User: The target is an Fe/B12 periplasmic-binding domain-containing protein from Wohlfahrtiimonas. Where does my 87-residue minibinder sit on it?

Target sequence: MKHWRSFGVLVLSLNITYADVSERCARIVSLSPTITDTLLSLGLAKNIVGGTRYDLLPKDQPIADIGGTLDPNYEAILRLSPSIVFSELSDDSPQSLKLAALQLPTEHLSFRGLKDVHASTLAIGNICGIHTAAEQKVNELDQALAEYKSSAHRTLIFYTYQGQAQNVLPTQAVGPSFHQELMTALGWQNAYQGALNAPMLSTESVLTLNPDLIVLMKGDVGTDYDPAHTIMIERISPAWRALETVPALQKQQVFEMTGNATFMASPDGILATLKAWRSISEMIK

Starting binder: MTELEKENYKQFVLFTINFLKSLKEEHPEIENLDELIKKIEEAGKKKMSPLKILKIVKKGGVPEKYSDFLIFLVFQIFPDLDYQAPN

Modelled complex:
């Protein structure tokens, strides 16, 4: 008798655990694509009532365009009656001071590296009352970072721009950044060992660095939201005649990655990037 | 500003200019890009804050999807810039 009643109460309690997200996160406005992607990965899609124009949001619910990350439409935000605004900008930024002056409840999140990604994901979990989802996401990320090991390659990764022709030599490389942290976790050696975030490299510098792997990371502006975070990978044979002696070109180890997830320092953006780099590592030996 | 911060600022300005040049190559129908690139070059020489530079781009007649994408990229690539520091 007591065992059956206790079991029935336990079943009811389990049903309650699928109840609503914390009231603090009932009506979210997100001011950055990275925040939006993190919220989506935590199952908060229905709670997002406003986002930026670049936020690739699901189309299956009303989501208001509140303008750009740096210049949001504060009147539109106010009309949404948000329970919370998430911002990537510091609390002393002009945006943050304006939000405070309008008495909009705001939380500030940072995604400058893996430590920040962990902390901000867990902070959303705490704020929104979804600790289990947030811990599961962080554990998934930690597991992926621990599992991805590769042979050391002298690697140059370049930021490329939409519209850049393959015969144009890329010039700005990955330096210290969250991408460097991912390279380190994978076992790739950044051929650039300086301290600049995105060094402009001359042809002579690339020859001296002598990479055996070159990766071009390219955005895909105007693509609809893709919950799979698809990154297209293509081995390319660029006509960079000045670099013909570099091992990466001699061995045909030049790859182009296309997809916005390549730039996202969100948990799912990082997972997609690691998966794509792992695929590249399997194509080369 | 440290020497490293000055160099990262210079790389941010160059990144922004290169983004606009690449956009001009793909979208020659956008008529304002030569003037906008010149404004960004001048703003960089004057050492305007990164936020002011990004606001110049945003108001420069570029479709918002591209200017917002640039802002997103810059925040990921240059996390250590002082975006609000005045010149």
């Amino acid at each position: 008798m007591k065992h059956w009643r206790s079991f029935g109460v336990l079943v009811l309690s389990l049903n309650i655990t699928y109840a609503d997200v914390s009231e603090r996160c009932a009506r979210i406005v997100s001011l950055s694509p990275t925040i939006t992607d993190t919220l989506l990965s935590l199952g908060l899609a229905k709670n997002i009532v406003g986002g930026t124009r670049y936020d690739l949001l699901p189309k299956d619910q009303p989501i208001a365009d509140i303008g750009g990350t740096l210049d949001p439409n504060y009147e539109a935000i106010l009309r949404l009656s948000p329970s919370i605004v998430f911002s990537e900008l510091s609390d002393d930024s002009p945006q943050s001071l304006k939000l405070a002056a309008l008495q909009l409840p705001t939380e500030h999140l940072s995604f400058r590296g893996l430590k920040d990604v962990h902390a901000s994901t867990l902070a959303i979990g705490n704020i929104c009352g979804i600790h289990t989802a947030a811990e599961q996401k962080v554990n998934e990320l930690d597991q992926a970072l621990a599992e991805y090991k590769s042979s050391a390659h002298r690697t140059l990764i370049f930021y490329t721009y939409q519209g850049q022709a393959q015969n144009v030599l890329p010039t700005q490389a990955v330096g210290p950044s969250f991408h460097q942290e991912l390279m380190t976790a994978l076992g790739w050696q950044n051929a650039y060992q300086g301290a600049l975030n995105a060094p402009m490299l001359s042809t002579e510098s690339v020859l001296t660095l002598n990479p055996d792997l070159i990766v071009l990371m390219k955005g895909d502006v105007g693509t609809d939201y893709d919950p799979a975070h698809t990154i297209m990978i293509e081995r390319i044979s660029p006509a960079w005649r000045a670099l013909e002696t570099v091992p990466a070109l001699q061995k045909q180890q030049v790859f182009e990655m296309t997809g916005n997830a390549t730039f996202m320092a969100s948990p799912d953006g990082i997972l997609a990037t690691l998966k794509a780099w792992r695929s590249i590592s399997e194509m080369i030996k | 500003m440290t020497e490293l911060e000055k160099e990262n600022y210079k790389q941010f300005v160059l990144f922004t200019i290169n983004f606009l040049k690449s956009l001009k190559e793909e979208h020659p129908e956008i008529e304002n890009l030569d003037e906008l690139i010149k404004k960004i070059e001048e703003a960089g020489k004057k050492k305007m804050s990164p936020l002011k530079i990004l606001k110049i781009v945003k108001k420069g007649g570029v479709p918002e999807k591209y200017s917002d994408f640039l802002i997103f990229l810059v925040f990921q690539i240059f996390p250590d810039l002082d975006y609000q520091a005045p010149n």

Reply: The binder's helix 1 lies along target Y161, Q172 and the loop from A195 to M200. Helix 4 meets target P33, Y54, Y159, V221 and F263, while helix 3 reaches target L70. All structures and effects on binding described here are computed, not measured. Each variant is built on and compared with the incumbent, the best design so far.

User: What do the binder replacements E26Y and D68H do?

Reply: They are predicted to be harmful. In helix 1, E26 rests against target Q162 and G163, whereas tyrosine only grazes G163. In helix 4, histidine reaches target P33, but the binder shifts and its E64 loses a salt bridge to target R53. That shift may outweigh the new contact.

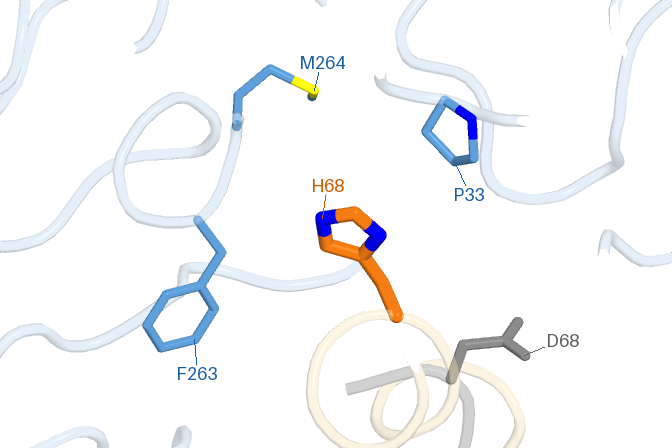
D68H near target P33, F263 and M264, with the old binder overlaid on the new pose, the old side chain gray, the new orange and target residues blue. These views use one predicted model apiece and draw its polar contacts as dashes; the text counts only contacts that most of the models share.

User: What about L4Y, F15V, E26I and F69I?

Reply: This set is also predicted to be harmful. Binder positions 4 and 26 keep their partners, but valine at 15 largely withdraws from target Y161 and Q172, and isoleucine at 69 loses target G219. The smaller side chains plausibly leave these surfaces less well covered.

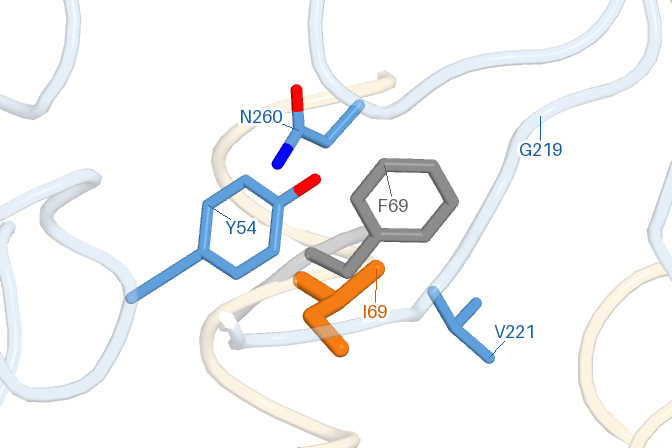
F69I beside target Y54, G219, V221 and N260.

User: And N8D with F15M?

Reply: The pair is predicted to be harmless, with no gain, so the incumbent stays. Aspartate retains a hydrogen bond to target N197 but loses target L196. Methionine keeps target Q172 and trades Y161 for Y159, suggesting that a long, flexible nonpolar chain can stand in for the ring.

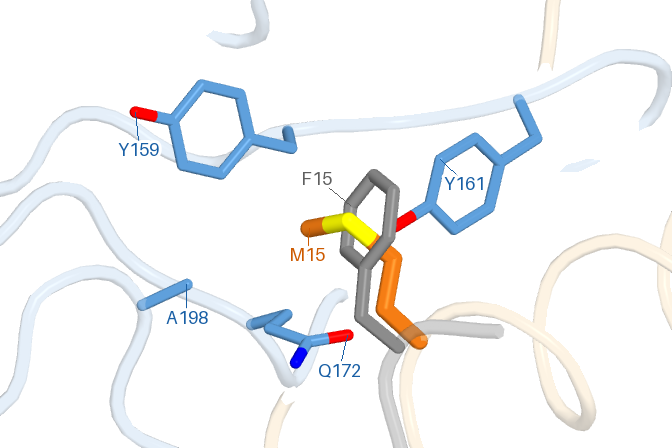
F15M among target Y159, Y161, Q172 and A198.

User: How do F15V, F19E, F72L and F78H fare?

Reply: They are predicted to be very harmful. Binder F72 nestles among target P33, Y54, F263 and M264, of which leucine retains only P33. Valine at 15 loses target Y161, and histidine at loop position 78 loosens from N197 and A198. Lost nonpolar burial is a likely cause, though no replacement is isolated.

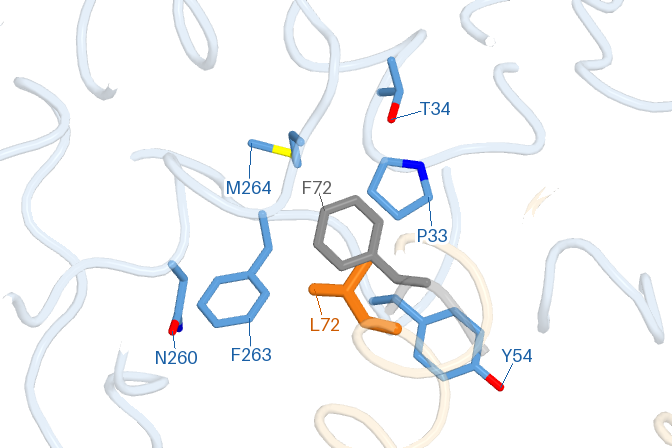
F72L amid target P33, Y54, F263 and M264.

User: What happens with F15I, L51M, F69W and I71V?

Reply: Little changes: the variant is predicted to be harmless and is not kept. Binder positions 51 and 71 still meet target L70, isoleucine keeps target Q172 without Y161, and tryptophan exchanges target Y54 for F263. Staying hydrophobic throughout may preserve enough of the fit.

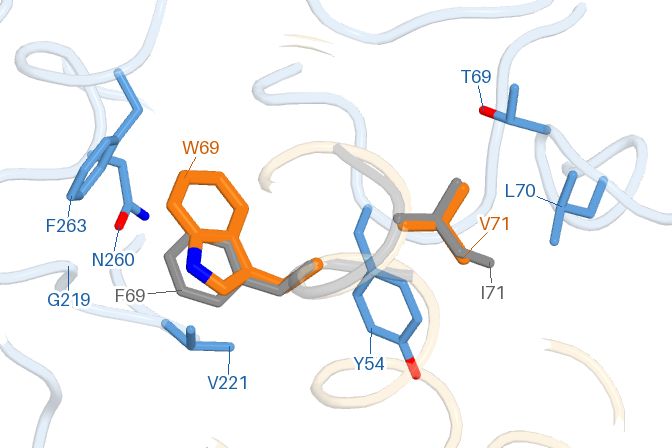
F69W and I71V with target Y54, L70, G219, V221 and F263.

User: And F15I, Y66W, D68F and I77H?

Reply: This combination is predicted to be strongly harmful. Position 15 again loses target Y161, yet 66 keeps target V221, 77 keeps Y159, and phenylalanine at 68 settles against Y54. The contacts do not explain so large a drop, although a polar histidine may be poorly suited to isoleucine's place.

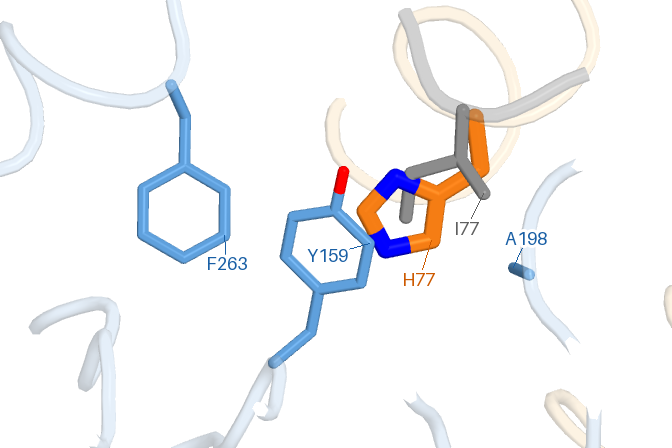
I77H near target Y159, A198 and F263.

User: What of N8L, Q11Y, D68W and P79W?

Reply: These are predicted to be very harmful too. The tryptophans spread over more of the target, including Y54 and F178. However, binder position 8 loses its hydrogen bonds to target N197, and 11 loses those to Q172 and M200. Added bulk seems a poor substitute for well-placed polar groups.

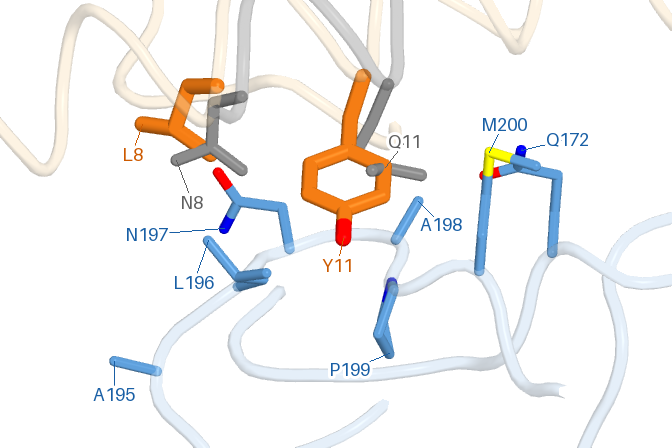
Q11Y and N8L alongside target Q172, L196, N197, P199 and M200.

User: How about E26I, E64D, K65L and D80S?

Reply: They are predicted to be harmless, leaving the incumbent in place. Isoleucine keeps target Q162 and G163, and the shorter acid at 64 still pairs with target R53. Leucine moves closer to target Y54 and serine hydrogen-bonds to N197, without evident net benefit.

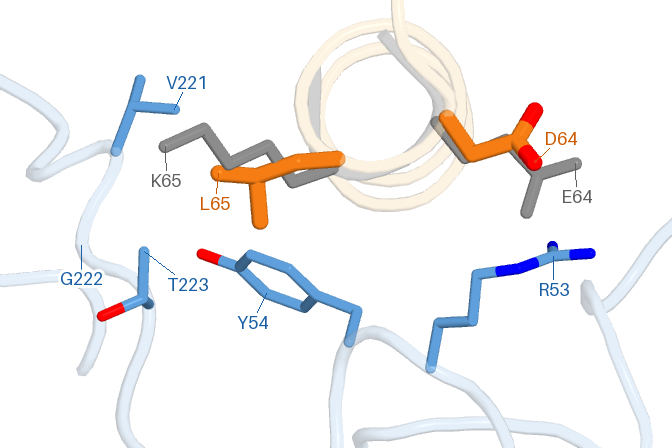
K65L and E64D near target R53, Y54 and V221.

User: What do L14Q and D68Q bring?

Reply: No real change; they are predicted to be harmless and are not adopted. Position 14 remains against target M200. Glutamine at 68 turns marginal contact with target Y54 and G68 into a closer fit and hydrogen-bonds to the target's T69 backbone. A new bond need not help, since polar groups must give up water to form it.

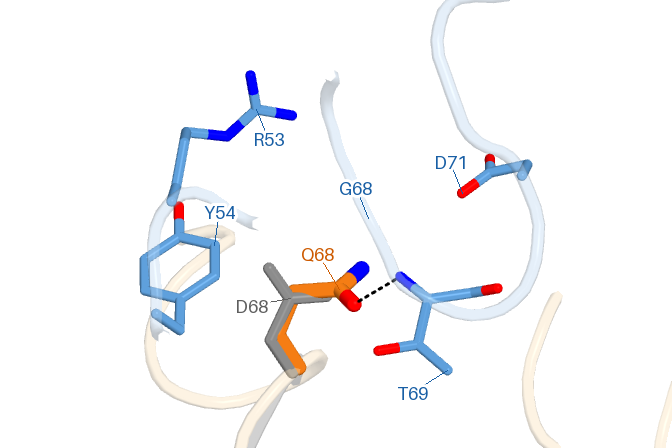
D68Q beside target R53, Y54, G68 and T69.

User: And F19Y with F69H?

Reply: The pair is predicted to be helpful, and this variant becomes the incumbent. Position 19 moves from target Y161 to Q162, while histidine keeps target G219 and V221 but leaves Y54. Binder P79 also gains target S177 and N197. Rings bearing polar groups may suit these partly polar surroundings, but neither replacement can be credited alone.

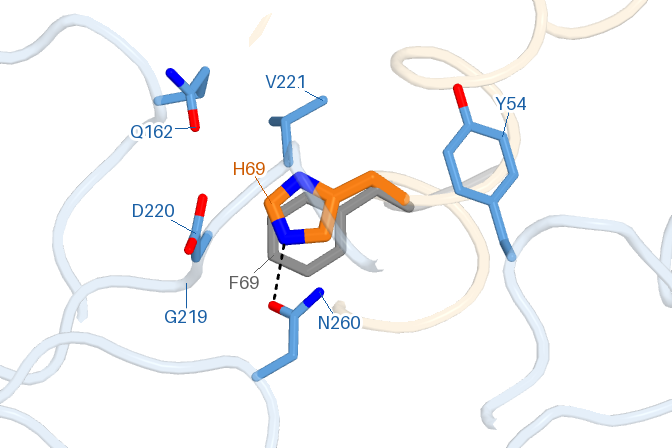
F69H among target Y54, G219, D220, V221 and N260.

User: What follows from F15L and I77N?

Reply: They are predicted to be severely harmful. Leucine keeps target Q172 but loses Y161. Asparagine stays against target Y159 and adds a hydrogen bond to it. Since other variants tolerate losing that Y161 contact, burying an amide at 77 is the likelier cause, though unproven.

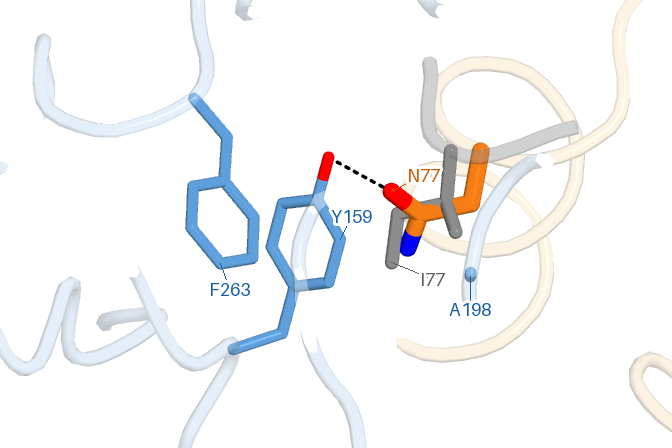
I77N beside target Y159, A198 and F263.

User: What about F15Y, E64D, K65R and F75Y?

Reply: Together they are predicted to be harmful. Tyrosine at 15 retains its partners, and aspartate gains a salt bridge to target R53. But arginine loosens from target V221, tyrosine at 75 loses target L89, and binder Q76 loses its hydrogen bond to target T34. Helix 4 may be less well seated.

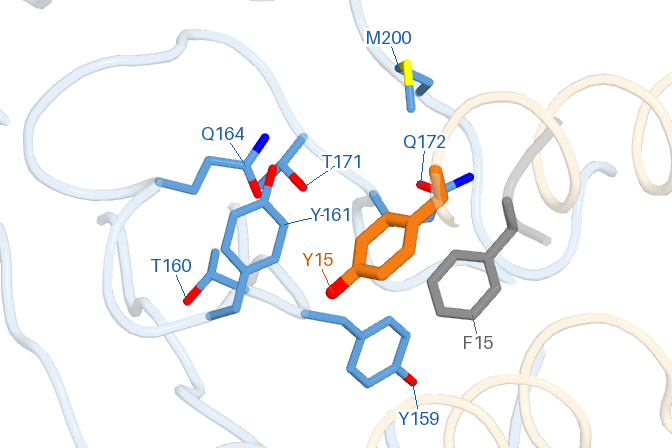
F15Y with target Y159, Y161, Q172 and M200.

User: And Y19F, K65E, Q84D and P86Y?

Reply: The set is predicted to be harmless, and the incumbent stands. Position 19 returns from target Q162 to Y161, and 65 stays on V221 despite its reversed charge. Aspartate at 84 drops hydrogen bonds to target D92 and S93, while 86 has no lasting contact either way. The binder's tail appears tolerant.

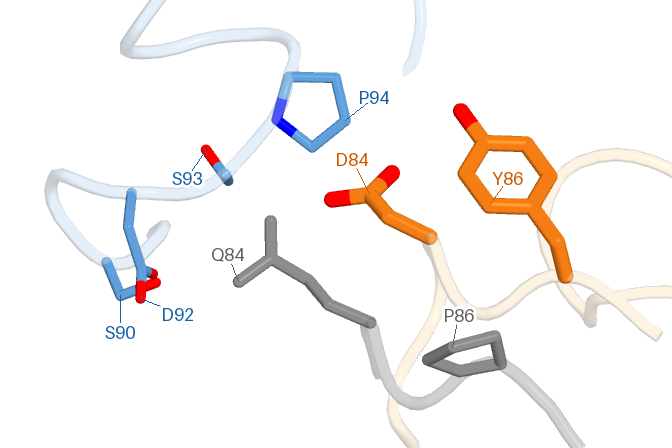
Q84D and P86Y with target S90, D92, S93 and P94.

User: How do L14Y, K55A, I77E and F78G turn out?

Reply: They are predicted to be very harmful. Tyrosine draws closer to target M200, but alanine retreats from L70 and glycine gives up A198. Glutamate at 77 adds hydrogen bonds to target Y159, S177 and H179, which may not repay the cost of burying a charge. Glycine could also make the binder loop too flexible.

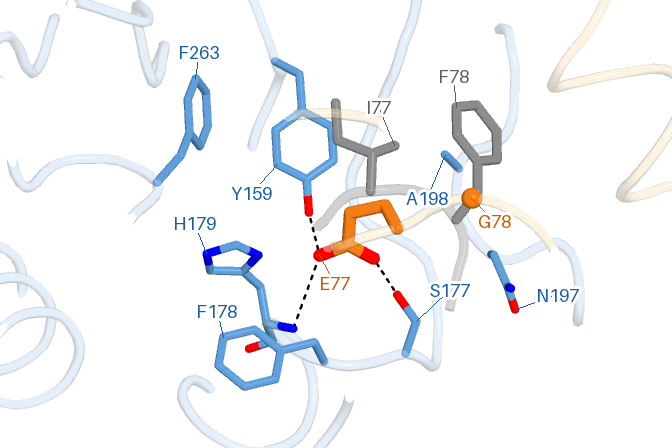
I77E and F78G among target Y159, S177, H179 and A198.

User: What about L4A, K65R, H69D and F78L?

Reply: This variant is predicted to be harmful. Alanine loses target A195 and L196, and leucine only skims A198. Positions 65 and 69 leave target V221 to hydrogen-bond with Q162. Reduced cover on the target's nonpolar loop residues may explain the decline.

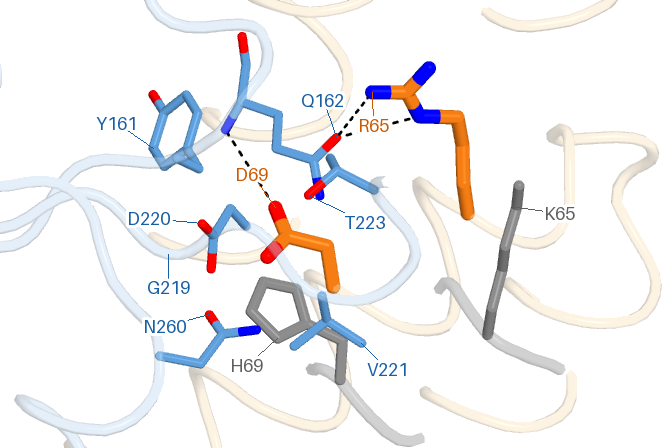
H69D and K65R near target Q162, G219, D220 and V221.

User: And F15E with Y66Q?

Reply: These replacements are predicted to be highly harmful. Glutamate still meets target Y161 and Q172, even hydrogen-bonding to Y161, while glutamine nearly loses target V221. Both exchange an aromatic ring for a polar chain, probably sacrificing hydrophobic burial.

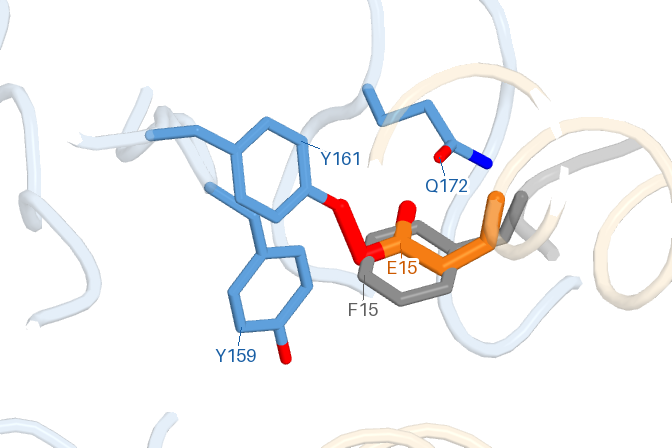
F15E beside target Y159, Y161 and Q172.

User: What do S22V, K58D, D68N and F75L do?

Reply: They are predicted to be helpful and are carried forward. Valine fits against target Y161, G163 and Q164, which serine only brushes. In helix 3, aspartate replaces a scarcely engaged lysine and forms a salt bridge with target R53. Asparagine keeps target Y54 and adds R53, and leucine moves from target L89 to Y54, T69 and L70. Charge pairing and snugger nonpolar contact may both contribute, in unknown shares.

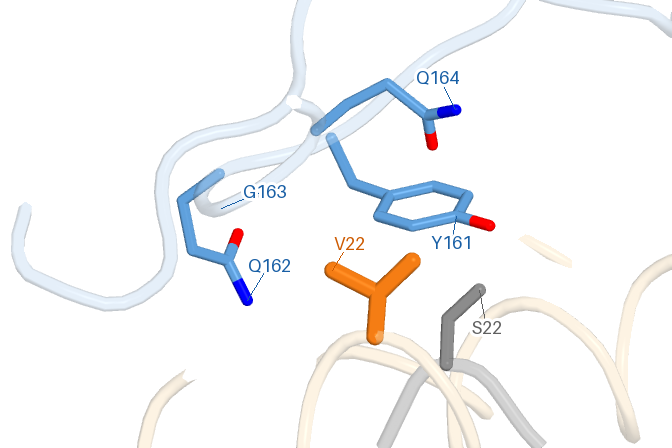
S22V alongside target Y161, Q162, G163 and Q164.

User: Which design is best overall?

Reply: The incumbent carrying F19Y, S22V, K58D, D68N, F69H and F75L. It is predicted to be far better than the start, with a confidently modelled interface.

Final binder: MTELEKENYKQFVLFTINYLKVLKEEHPEIENLDELIKKIEEAGKKKMSPLKILKIVDKGGVPEKYSNHLIFLVLQIFPDLDYQAPN

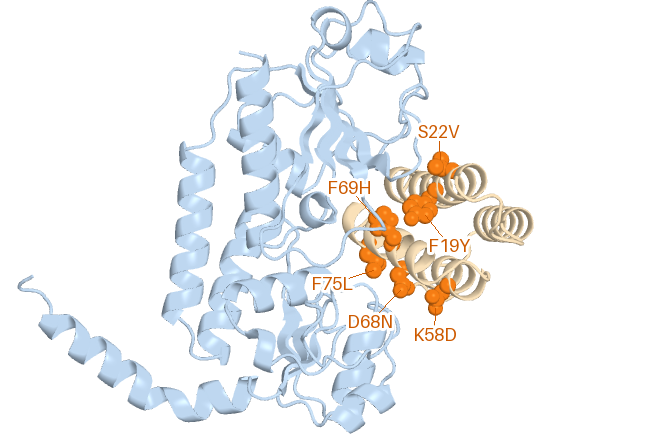
The final complex, with the target pale blue, the binder pale orange and side chains that differ from the start as orange spheres.

User: What does this target want from a binder?

Reply: The predictions favor a hydrophobic center with well-placed polar groups around it, though grouped replacements make each preference an inference. In helix 4, they favor aromatic F72 against target P33, F263 and M264, and nonpolar I77 against target Y159. Every variant with a polar or charged residue at 77 fares much worse. Nearby, the preferred design sets Y66 against target V221, L75 against Y54 and L70, and F78 against A198, while binder H69 hydrogen-bonds to target D220 and N260, and binder Q76 to target T34.

In helix 1, they favor L4 covering target L196, and hydrogen-bonding side chains at 8 and 11 for target N197 and M200. Phenylalanine suits 15, with methionine or isoleucine tolerated in combination, and binder Y19 and V22 cover the stretch around target Y161. An acid at binder 58 complements target R53.

The predictions argue against shrinking binder residues 72 and 78, placing valine or glutamate at 15, trading the hydrogen bonds at 8 and 11 for bulk, or giving up nonpolar burial merely to add a hydrogen bond.